# Lecture Notes: Redesigning an Antibody Fv Against a DUF1772 Domain-Containing Protein

The target was a DUF1772 domain-containing protein from *Colletotrichum*. Every structure here was modelled and every statement about binding is a computed prediction; nothing was measured.

Target sequence: MADSIQWTRVLQLVNLLGVTHLAGYQFGTDKIAMYSILKLNDKDTIVKLWFRGWDFGRVYGPAMVVGTAAVFGFLAWNDGIASPAFPFNLAAGLLMGAVGLYTQFRIFPVNDKLLEEHRIVIKAEKTDERAQGASVEVVRGWAADWKRLDIHRQLLAYLAAGAGLIAVLRS

Starting design, heavy chain (HC) and light chain (LC): VH: QVQLQESGPGLVKPSETLSLTCTVSGSSMSNADFHWVRQPPGKGLEGLGVIIGDFFPLYNSALMSRVTISKDNSKSQVSLKMSSLTAADTAVYYCARLDFEEMEMVWGQGTTVTVSS VL: DIQMTQSPSSLSASLGDRVTISCSASQGVGTRLNWYQQKPDGTVKLLIYYASKLQSGVPSRFSGSGSGTDYTLTISSLQPEDIATYYCQQSLFYPYTFGGGTKLEIK

Backbone model:
């Protein structure tokens, strides 16, 4: 029994847990954090709370995307094209790559608007001056756009988790 | 005020491993990304890589097999290691810190590394 | 990797002149384009981030513009302290890459 433990299968299962954890993180971000933030009427509070989530996610997100995509790619390579699991590990890896590209092309522009607004708010607080940035309606609109775009990342991550699960079953 | 200072050997031999340290003062090590950039004599700037947060490095693809960037928060230091040195690695090496909260970037003054027998 | 091409590689101008430096990316980088100034003593600082936003403490005579693949840095009235080498850098795709630099000199 101990000699039959396949370390590749352990890696595969840990990776599946990782991609599912990322998807759950994105779901919680949308349904708890962003839902609550969009109810606020104070611009400064909206951008500060969004920034706290962004600051964590800017490390966690890329690490999980790169890490899980790399493992899916390795599993596909290790199994070989004849394996029944190959197309599913490959698809999961490509889906995680798509999360990365979607973030860079669609999410980054919205991040940049919210980050600049956050900078304006923080600078104004430090100098005890009135902030000159966008209105609360504009900022709430950017936060709503962010949430809507994040739903696409959630869906890609759940699809990757689904593909990864099928790959386990076909292994 | 935030200050960065690069330190390490000024002269190293070919095939050896370069080890540089960037010491950070006047700011927290958290909430910032750290970059390593070099400049060969008479040439432009070349980014070597960045460490995002505490543990996620990304590297210039041309150098990724030879470069390692790491961060030690307890010593307020960021490190660069580069293996298999050649004369082409002779350059001034800079570290830089980017703080996203205020969008502030500070560069060290650089340290000269010469790769020669 | 995204290649960044700067032009001109060197430029001579008189004090008070309007100076324009160009930067071209091998693929679109959106607003993730930064400009750096390197003084003759080797000191480097960030001038422009997000293609057009001025870093704190940078004089208003500096401005950046552009989108997609083509960007410019403009100095509206050249001052003696602006003598430096200027670099563009993309920060959209890893690794972040620099242009070849533009050395600005006094006529």
């Amino acid at each position: 029994m101990a000699d039959s433990i396949q370390w590749t299968r352990v890696l595969q299962l840990v990776n599946l847990l990782g991609v599912t954890h990322l998807a759950g993180y994105q779901f919680g971000t949308d349904k708890i954090a962003m839902y609550s933030i969009l109810k606020l009427n104070d611009k400064d509070t909206i951008v500060k709370l969004w920034f706290r989530g962004w600051d964590f996610g800017r490390v966690y997100g890329p690490a999980m995307v790169v890490g899980t995509a790399a493992v899916f790619g390795f599993l596909a390579w290790n199994d070989g094209i004849a394996s029944p699991a190959f197309p599913f590990n490959l698809a999961a890896g490509l889906l995680m790559g798509a999360v990365g590209l979607y973030t860079q092309f669609r999410i980054f522009p919205v991040n940049d608007k919210l980050l600049e607004e956050h900078r304006i708010v923080i600078k104004a607080e430090k100098t005890d001056e009135r902030a000159q940035g966008a209105s609360v309606e504009v900022v709430r609109g950017w936060a709503a756009d962010w949430k809507r775009l994040d739903i696409h990342r959630q869906l890609l991550a759940y699809l990757a988790a689904g593909a990864g699960l099928i790959a386990v079953l076909r292994s | 005020q935030v200050q960065l200072q690069e330190s390490g050997p000024g002269l190293v031999k070919p095939s050896e491993t370069l080890s540089l340290t960037c010491t950070v003062s006047g700011s927290s090590m958290s909430n910032a990304d750290f970059h390593w950039v070099r400049q060969p004599p008479g040439k432009g700037l070349e980014g070597l890589g960045v460490i995002i947060g505490d543990f996620f490095p990304l590297y210039n693809s041309a150098l990724m097999s030879r470069v390692t960037i790491s961060k030690d928060n307890s010593k307020s230091q960021v490190s660069l290691k580069m293996s298999s040195l050649t004369a082409a690695d002779t350059a001034v090496y800079y570290c830089a810190r980017l703080d996203f909260e205020e969008m502030e970037m500070v560069w060290g003054q650089g340290t000269t590394v010469t790769v020669s027998s | 990797d995204i290649q960044m091409t700067q032009s001109p590689s060197s430029l001579s101008a008189s004090l008070g002149d309007r100076v324009t430096i160009s930067c071209s990316a091998s693929q679109g980088v959106g607003t993730r384009l930064n400009w750096y100034q390197q003084k003759p003593d080797g000191t480097v600082k960030l001038l422009i981030y997000y293609a057009s936003k001025l870093q704190s403490g940078v004089p208003s005579r500096f401005s950046g513009s552009g989108s997609g693949t083509d960007y410019t840095l403009t100095i509206s009235s050249l001052q003696p302290e602006d003598i430096a080498t200027y670099y563009c850098q993309q920060s959209l795709f890893y690794p972040y890459t620099f242009g070849g630099g533009t050395k600005l000199e006094i006529k």

Residues are numbered sequentially along each chain shown.

The starting Fv sat across helices of the target. HC F56, in CDR-H2, lay against the target's P62, A63 and V66, while HC I52 and F55 met its V59. HC D33 formed a salt bridge with R58. In CDR-H3, F100 covered the target's W54 and R58, and E102 and E104 faced its lysines K126 and K123. The light chain covered the other side, where LC R32 paired with the target's D112 and LC L92 and F93 lay near Q104, F105 and F108. This design was the first incumbent.

## Trial 1

Two HC swaps came together: D to W at position 33 (CDR-H1) and F to W at position 56 (CDR-H2). D33 held the salt bridge to the target's R58, and F56 covered P62, A63 and V66. The pair was expected to reduce affinity by a large margin, so the incumbent stayed. Neither tryptophan was placed with confidence. One likely factor is that tryptophan has no negative charge to offer R58.

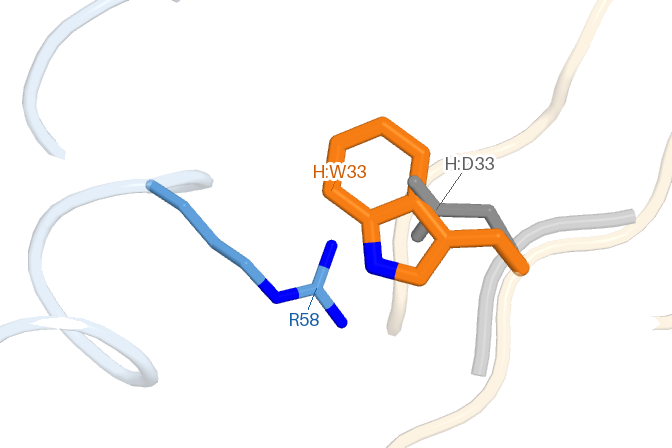
The HC swap D to W at position 33, laid onto the earlier design's pose near the target's R58, with the old side chain gray, the new one orange and the target blue. Dashes in these pictures mark polar contacts in a single prediction; the text follows the consensus of the predictions, so the two can differ.

## Trial 2

This trial combined G to I at HC position 53, F to L at HC position 56 and L to I at LC position 92. G53 made only slight contact with the target's R58 and V59. F56 covered P62, A63 and V66, and L92, in CDR-L3, met Q104 and F108, with a backbone hydrogen bond to Q104. The modelled result was a large loss: the trio was expected to reduce affinity, and the incumbent was kept. None of the new residues had a reliable position. Leucine is smaller than phenylalanine and lacks its ring, so it may have covered the nonpolar patch less well.

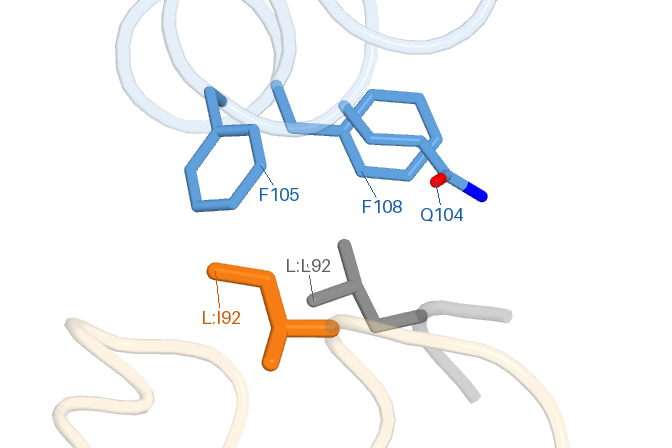
The LC swap L to I at position 92, with the target's Q104, F105 and F108.

## Trial 3

The swaps were E to N at HC position 104 (CDR-H3) and Y to M at LC position 49 (framework). E104 formed a salt bridge with the target's K123. Y49 hydrogen-bonded to E116 and R119 and also lay against E116. Affinity was expected to be strongly reduced, and the incumbent did not change. The model was unsure where either new side chain went. Asparagine carries no charge for K123 and methionine has no hydroxyl, which together may account for the loss.

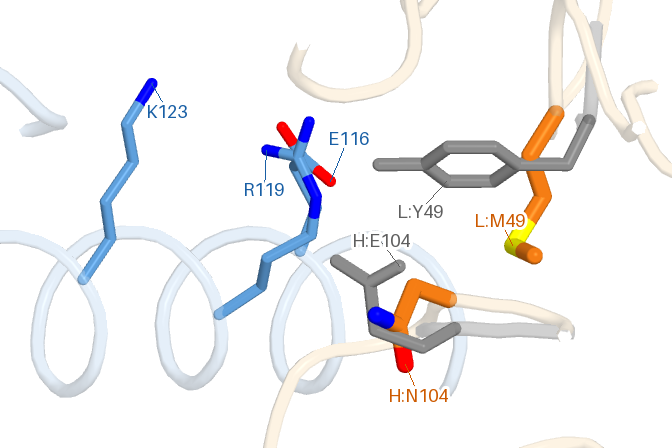
The swaps Y to M at LC position 49 and E to N at HC position 104, with the target's E116, R119 and K123.

## Trial 4

Here E became Y at HC position 101 (CDR-H3), and L became F at LC position 92. E101 lay against the target's F51 and H118; L92 touched Q104 and F108 and held its backbone bond to Q104. Together the swaps were expected to enhance affinity, and the double variant became the incumbent. Y101 kept F51 and H118, reached I122, and gained a hydrogen bond from its own backbone to H118. F92 kept the bond to Q104 and met F105 rather than F108. Nearby, HC E102 also came to touch I122. Aromatic rings probably suited these largely nonpolar neighbors, though the trial could not divide the credit.

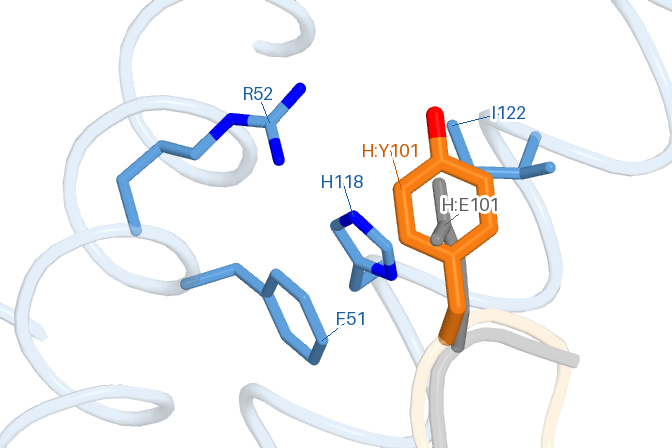
The HC swap E to Y at position 101, with the target's F51, R52, H118 and I122.

## Trial 5

Two HC phenylalanines became tyrosines, F to Y at positions 56 and 100. F56 covered the target's P62, A63 and V66; F100 by now touched F51, W54 and R58. This pair was expected to reduce affinity severely, leaving the incumbent in place. Neither tyrosine was confidently positioned. The added hydroxyl at position 56 may have been unwelcome beside three nonpolar residues.

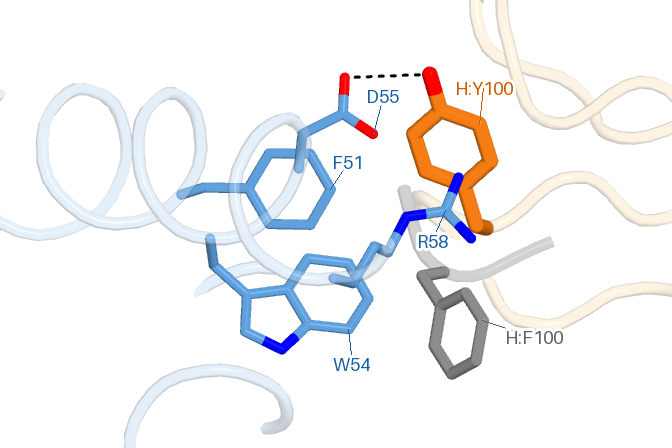
The HC swap F to Y at position 100, with the target's F51, W54, D55 and R58.

## Trial 6

F to Y at HC position 56 was tried with E to D at HC position 102. F56 covered the same nonpolar patch, while E102 touched the target's I122 and K126 and formed salt bridges with K123 and K126. Again a large drop was predicted: the pair was expected to reduce affinity, and the incumbent held. Both new residues lacked a dependable pose. Aspartate keeps the charge but is shorter, so it may have reached the lysines less well.

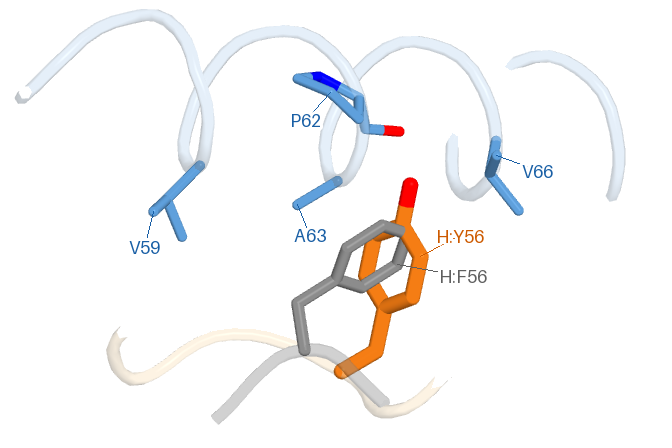
The HC swap F to Y at position 56, laid onto the earlier design's pose near the target's V59, P62, A63 and V66.

## Trial 7

F to Y at HC position 56 was joined by F to I at LC position 92. The first phenylalanine covered P62, A63 and V66 of the target; the second touched Q104 and F105 and made the backbone bond to Q104. The computed verdict was that this pair was expected to reduce affinity greatly, so it was not carried forward. The model settled on no clear position for either residue. Isoleucine has no aromatic ring to set against F105, a possible part of the cost.

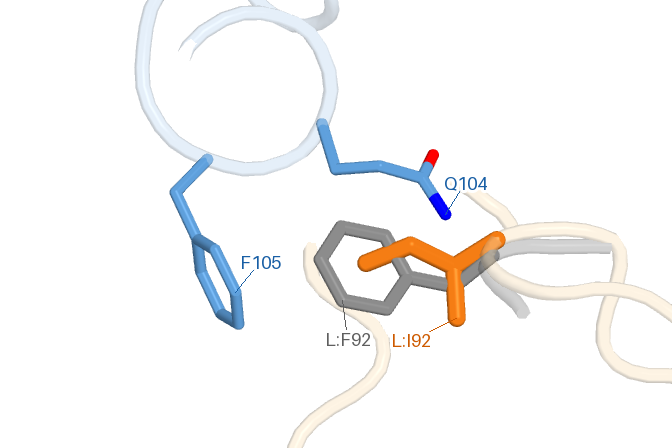
The LC swap F to I at position 92, laid onto the earlier design's pose near the target's Q104 and F105.

## Trial 8

Two neighbors in CDR-H3 changed: F to S at HC position 100 and Y to Q at HC position 101. F100 touched the target's F51, W54 and R58. Y101 lay against F51, H118 and I122, with its backbone bonded to H118. With both swaps in place, affinity was expected to be much reduced, and the incumbent remained. The placement of both was uncertain. Serine and glutamine are polar and have no ring, probably a poor exchange near F51 and W54.

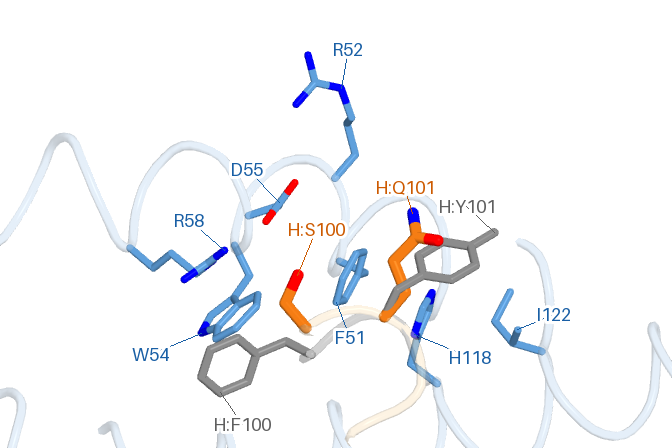
The HC swaps Y to Q at position 101 and F to S at position 100, with the target's F51, R52, W54, D55, R58, H118 and I122.

## Trial 9

Leucine replaced phenylalanine at HC positions 56 and 100. The old residues covered P62, A63 and V66 of the target, and F51, W54 and R58, respectively. The double swap was expected to reduce affinity by a wide margin; the incumbent stood. This time the model did place the new residues. L56 kept only slight contact with V59 and P62, and L100 kept W54 and R58 but lost F51. Elsewhere, HC E102 lost its contact with I122 and its salt bridge to K123, and LC Y50 lost its hydrogen bond to D112. The smaller, ringless side chains likely covered too little surface.

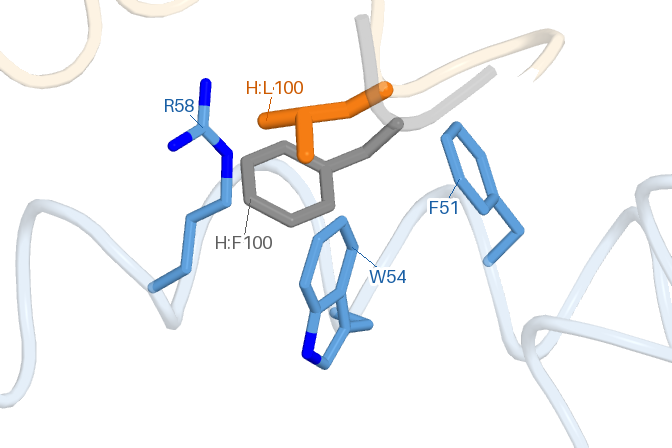
The HC swap F to L at position 100, with the target's F51, W54 and R58.

## Trial 10

The swaps were F to N at HC position 55 (CDR-H2) and F to H at LC position 93 (CDR-L3). F55 lay against the target's V59, and F93 against Q104 and F105. Modelling put this far behind: the pair was expected to reduce affinity, and the incumbent was retained. Neither replacement had a trustworthy pose. Polar asparagine is probably a weak partner for V59.

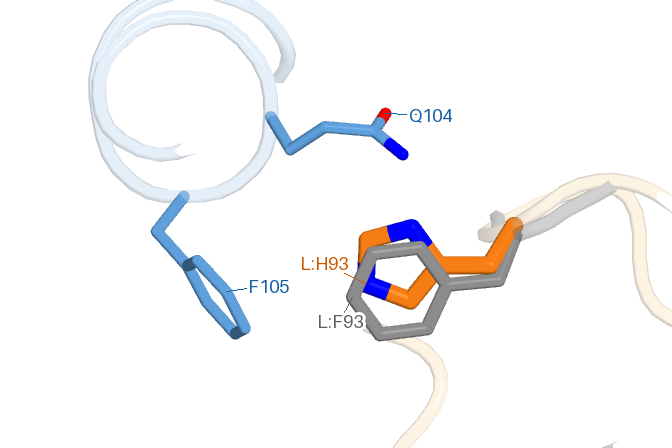
The LC swap F to H at position 93, laid onto the earlier design's pose near the target's Q104 and F105.

## Trial 11

Three HC swaps were combined: F to Y at position 56, F to Y at position 100 and E to D at position 102. The old residues covered the target's P62, A63 and V66; its F51, W54 and R58; and its I122 and K126, with E102 also in salt bridges to K123 and K126. As a set they were expected to reduce affinity heavily, so the incumbent was unchanged. All three lacked a confident position, so the contacts could not show which swap mattered most.

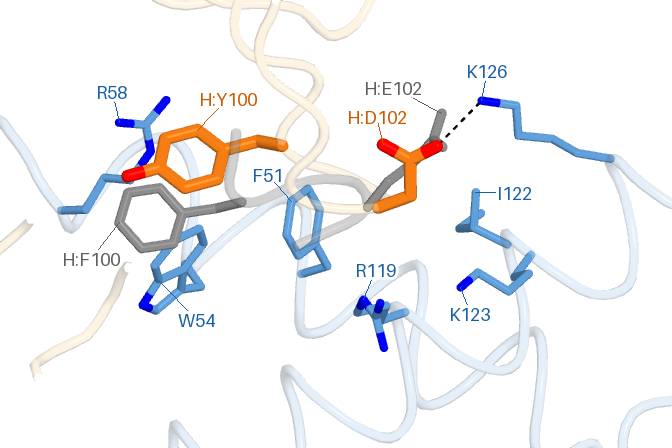
The HC swaps F to Y at position 100 and E to D at position 102, with the target's F51, W54, R58, R119, I122, K123 and K126.

## Trial 12

Y to F at HC position 101 came with S to K at LC position 56 (CDR-L2) and F to I at LC position 93. Y101 touched the target's F51, H118 and I122 and made its backbone bond to H118; S56 hydrogen-bonded to K123; F93 met Q104 and F105. The three were expected to reduce affinity sharply, and the incumbent persisted. No new side chain was placed reliably. K56 would have brought a positive charge toward the target's own K123, a plausible source of repulsion.

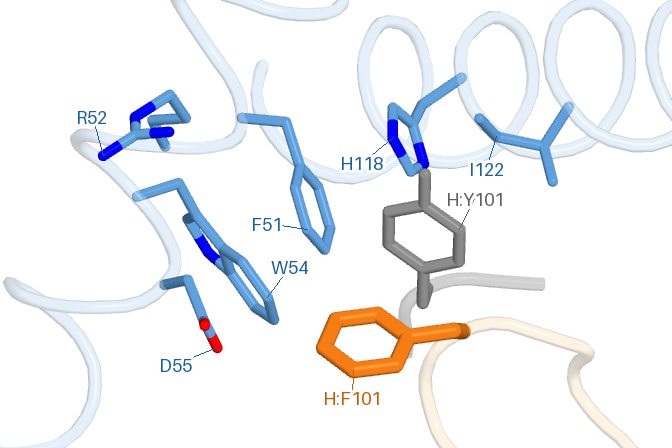
The HC swap Y to F at position 101, with the target's F51, R52, W54, D55, H118 and I122.

## Trial 13

This trial joined G to L at HC position 53, Y to M at LC position 50 (CDR-L2) and S to D at LC position 56. G53 grazed the target's R58 and V59, Y50 touched and hydrogen-bonded to D112, and S56 hydrogen-bonded to K123. The set was expected to reduce affinity, plainly but not drastically, and the incumbent stayed. L53 now lay against V59, and D56 formed salt bridges with R119 and K123. M50 still touched D112 but lost the hydrogen bond. That loss may have counted, yet the gains make the result hard to explain from contacts alone.

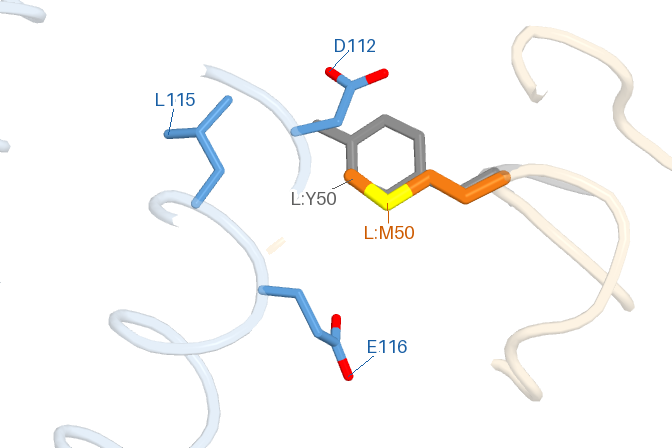
The LC swap Y to M at position 50, with the target's D112, L115 and E116.

## Trial 14

The swaps were F to Y at HC position 55, F to D at HC position 100 and F to Y at LC position 92. F55 lay against the target's V59; F100 touched F51, W54 and R58; F92 met Q104 and F105 and made its backbone bond to Q104. The combination was expected to reduce affinity by a large amount, and the incumbent was kept. None of the three was modelled with confidence. A charged aspartate probably fitted poorly beside F51 and W54, even with R58 nearby.

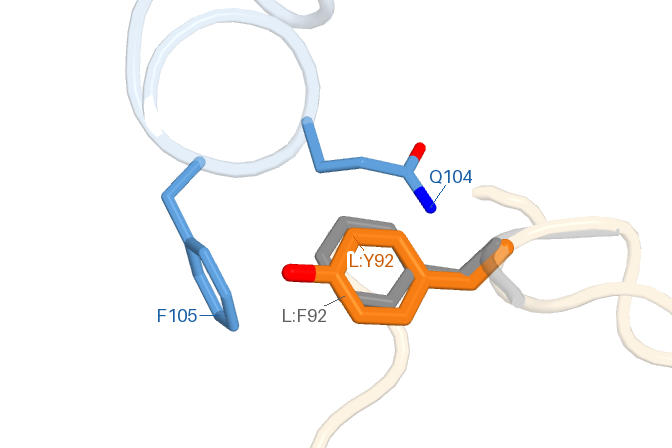
The LC swap F to Y at position 92, laid onto the earlier design's pose near the target's Q104 and F105.

## Trial 15

M to H at HC position 29 (CDR-H1) was combined with F to Y at HC position 100 and Y to W at LC position 50. M29 had no steady contact with the target. F100 touched F51, W54 and R58, and Y50 both touched and hydrogen-bonded to D112. This trio was expected to enhance affinity and became the incumbent. H29 still made no steady contact, and Y100 kept all three of its partners. W50 gave up the hydrogen bond but kept touching D112 and added L115. LC R32 and Y49 lost their packing against D112 and E116. Tryptophan's large nonpolar surface probably suited L115, though the swaps were not separated.

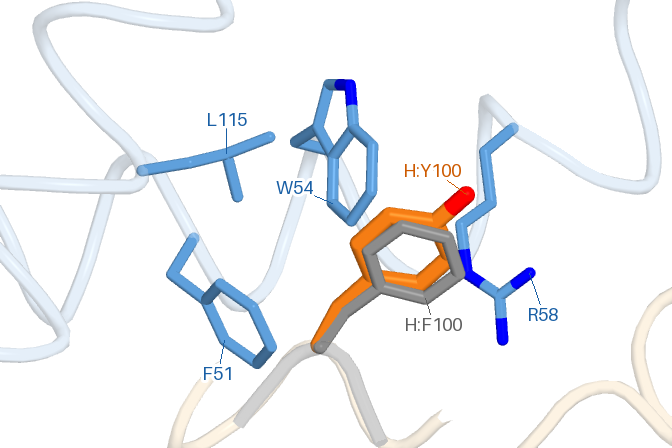
The HC swap F to Y at position 100, with the target's F51, W54, R58 and L115.

## The final design

The last incumbent was the best design overall, and was expected to enhance affinity greatly over the start. It carried H29, Y100 and Y101 in HC, and W50 and F92 in LC.

Final design, HC and LC: VH: QVQLQESGPGLVKPSETLSLTCTVSGSSHSNADFHWVRQPPGKGLEGLGVIIGDFFPLYNSALMSRVTISKDNSKSQVSLKMSSLTAADTAVYYCARLDYYEMEMVWGQGTTVTVSS VL: DIQMTQSPSSLSASLGDRVTISCSASQGVGTRLNWYQQKPDGTVKLLIYWASKLQSGVPSRFSGSGSGTDYTLTISSLQPEDIATYYCQQSFFYPYTFGGGTKLEIK

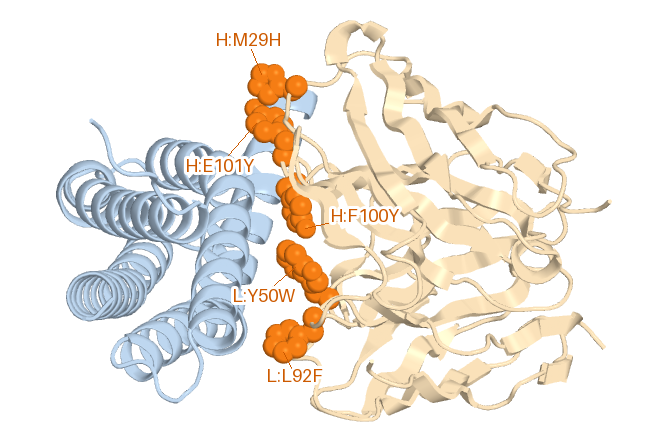
The whole final complex, with the target pale blue, the binder pale orange and the side chains that differ from the start shown as orange spheres.

## What this target wants from a binder

The predictions favored aromatic side chains at the center of the interface. At HC position 56, beside the target's P62, A63 and V66, phenylalanine was best kept: tryptophan, leucine and tyrosine all appeared only in large losses, though never alone. HC position 100, facing F51, W54 and R58, accepted phenylalanine or tyrosine, while serine, leucine and aspartate came with losses. Tyrosine was favored at HC position 101, near F51, H118 and I122. The failure with phenylalanine there was clouded by two other swaps.

Acidic residues were favored where the target is basic: HC D33 toward R58, and HC E102 and E104 toward K123 and K126. Shortening E102 to aspartate was tested only beside F to Y at position 56, so its own cost is unknown.

In LC, the predictions favored tryptophan at position 50, by D112 and L115, and phenylalanine at positions 92 and 93, by Q104 and F105. Y49 was best left to its hydrogen bonds with E116 and R119, and S56 to its bond with K123. The things to avoid were a positive charge near K123, polar or small replacements on the aromatic patches, and the assumption that an added contact must help, since trial 13 gained several and still fell behind.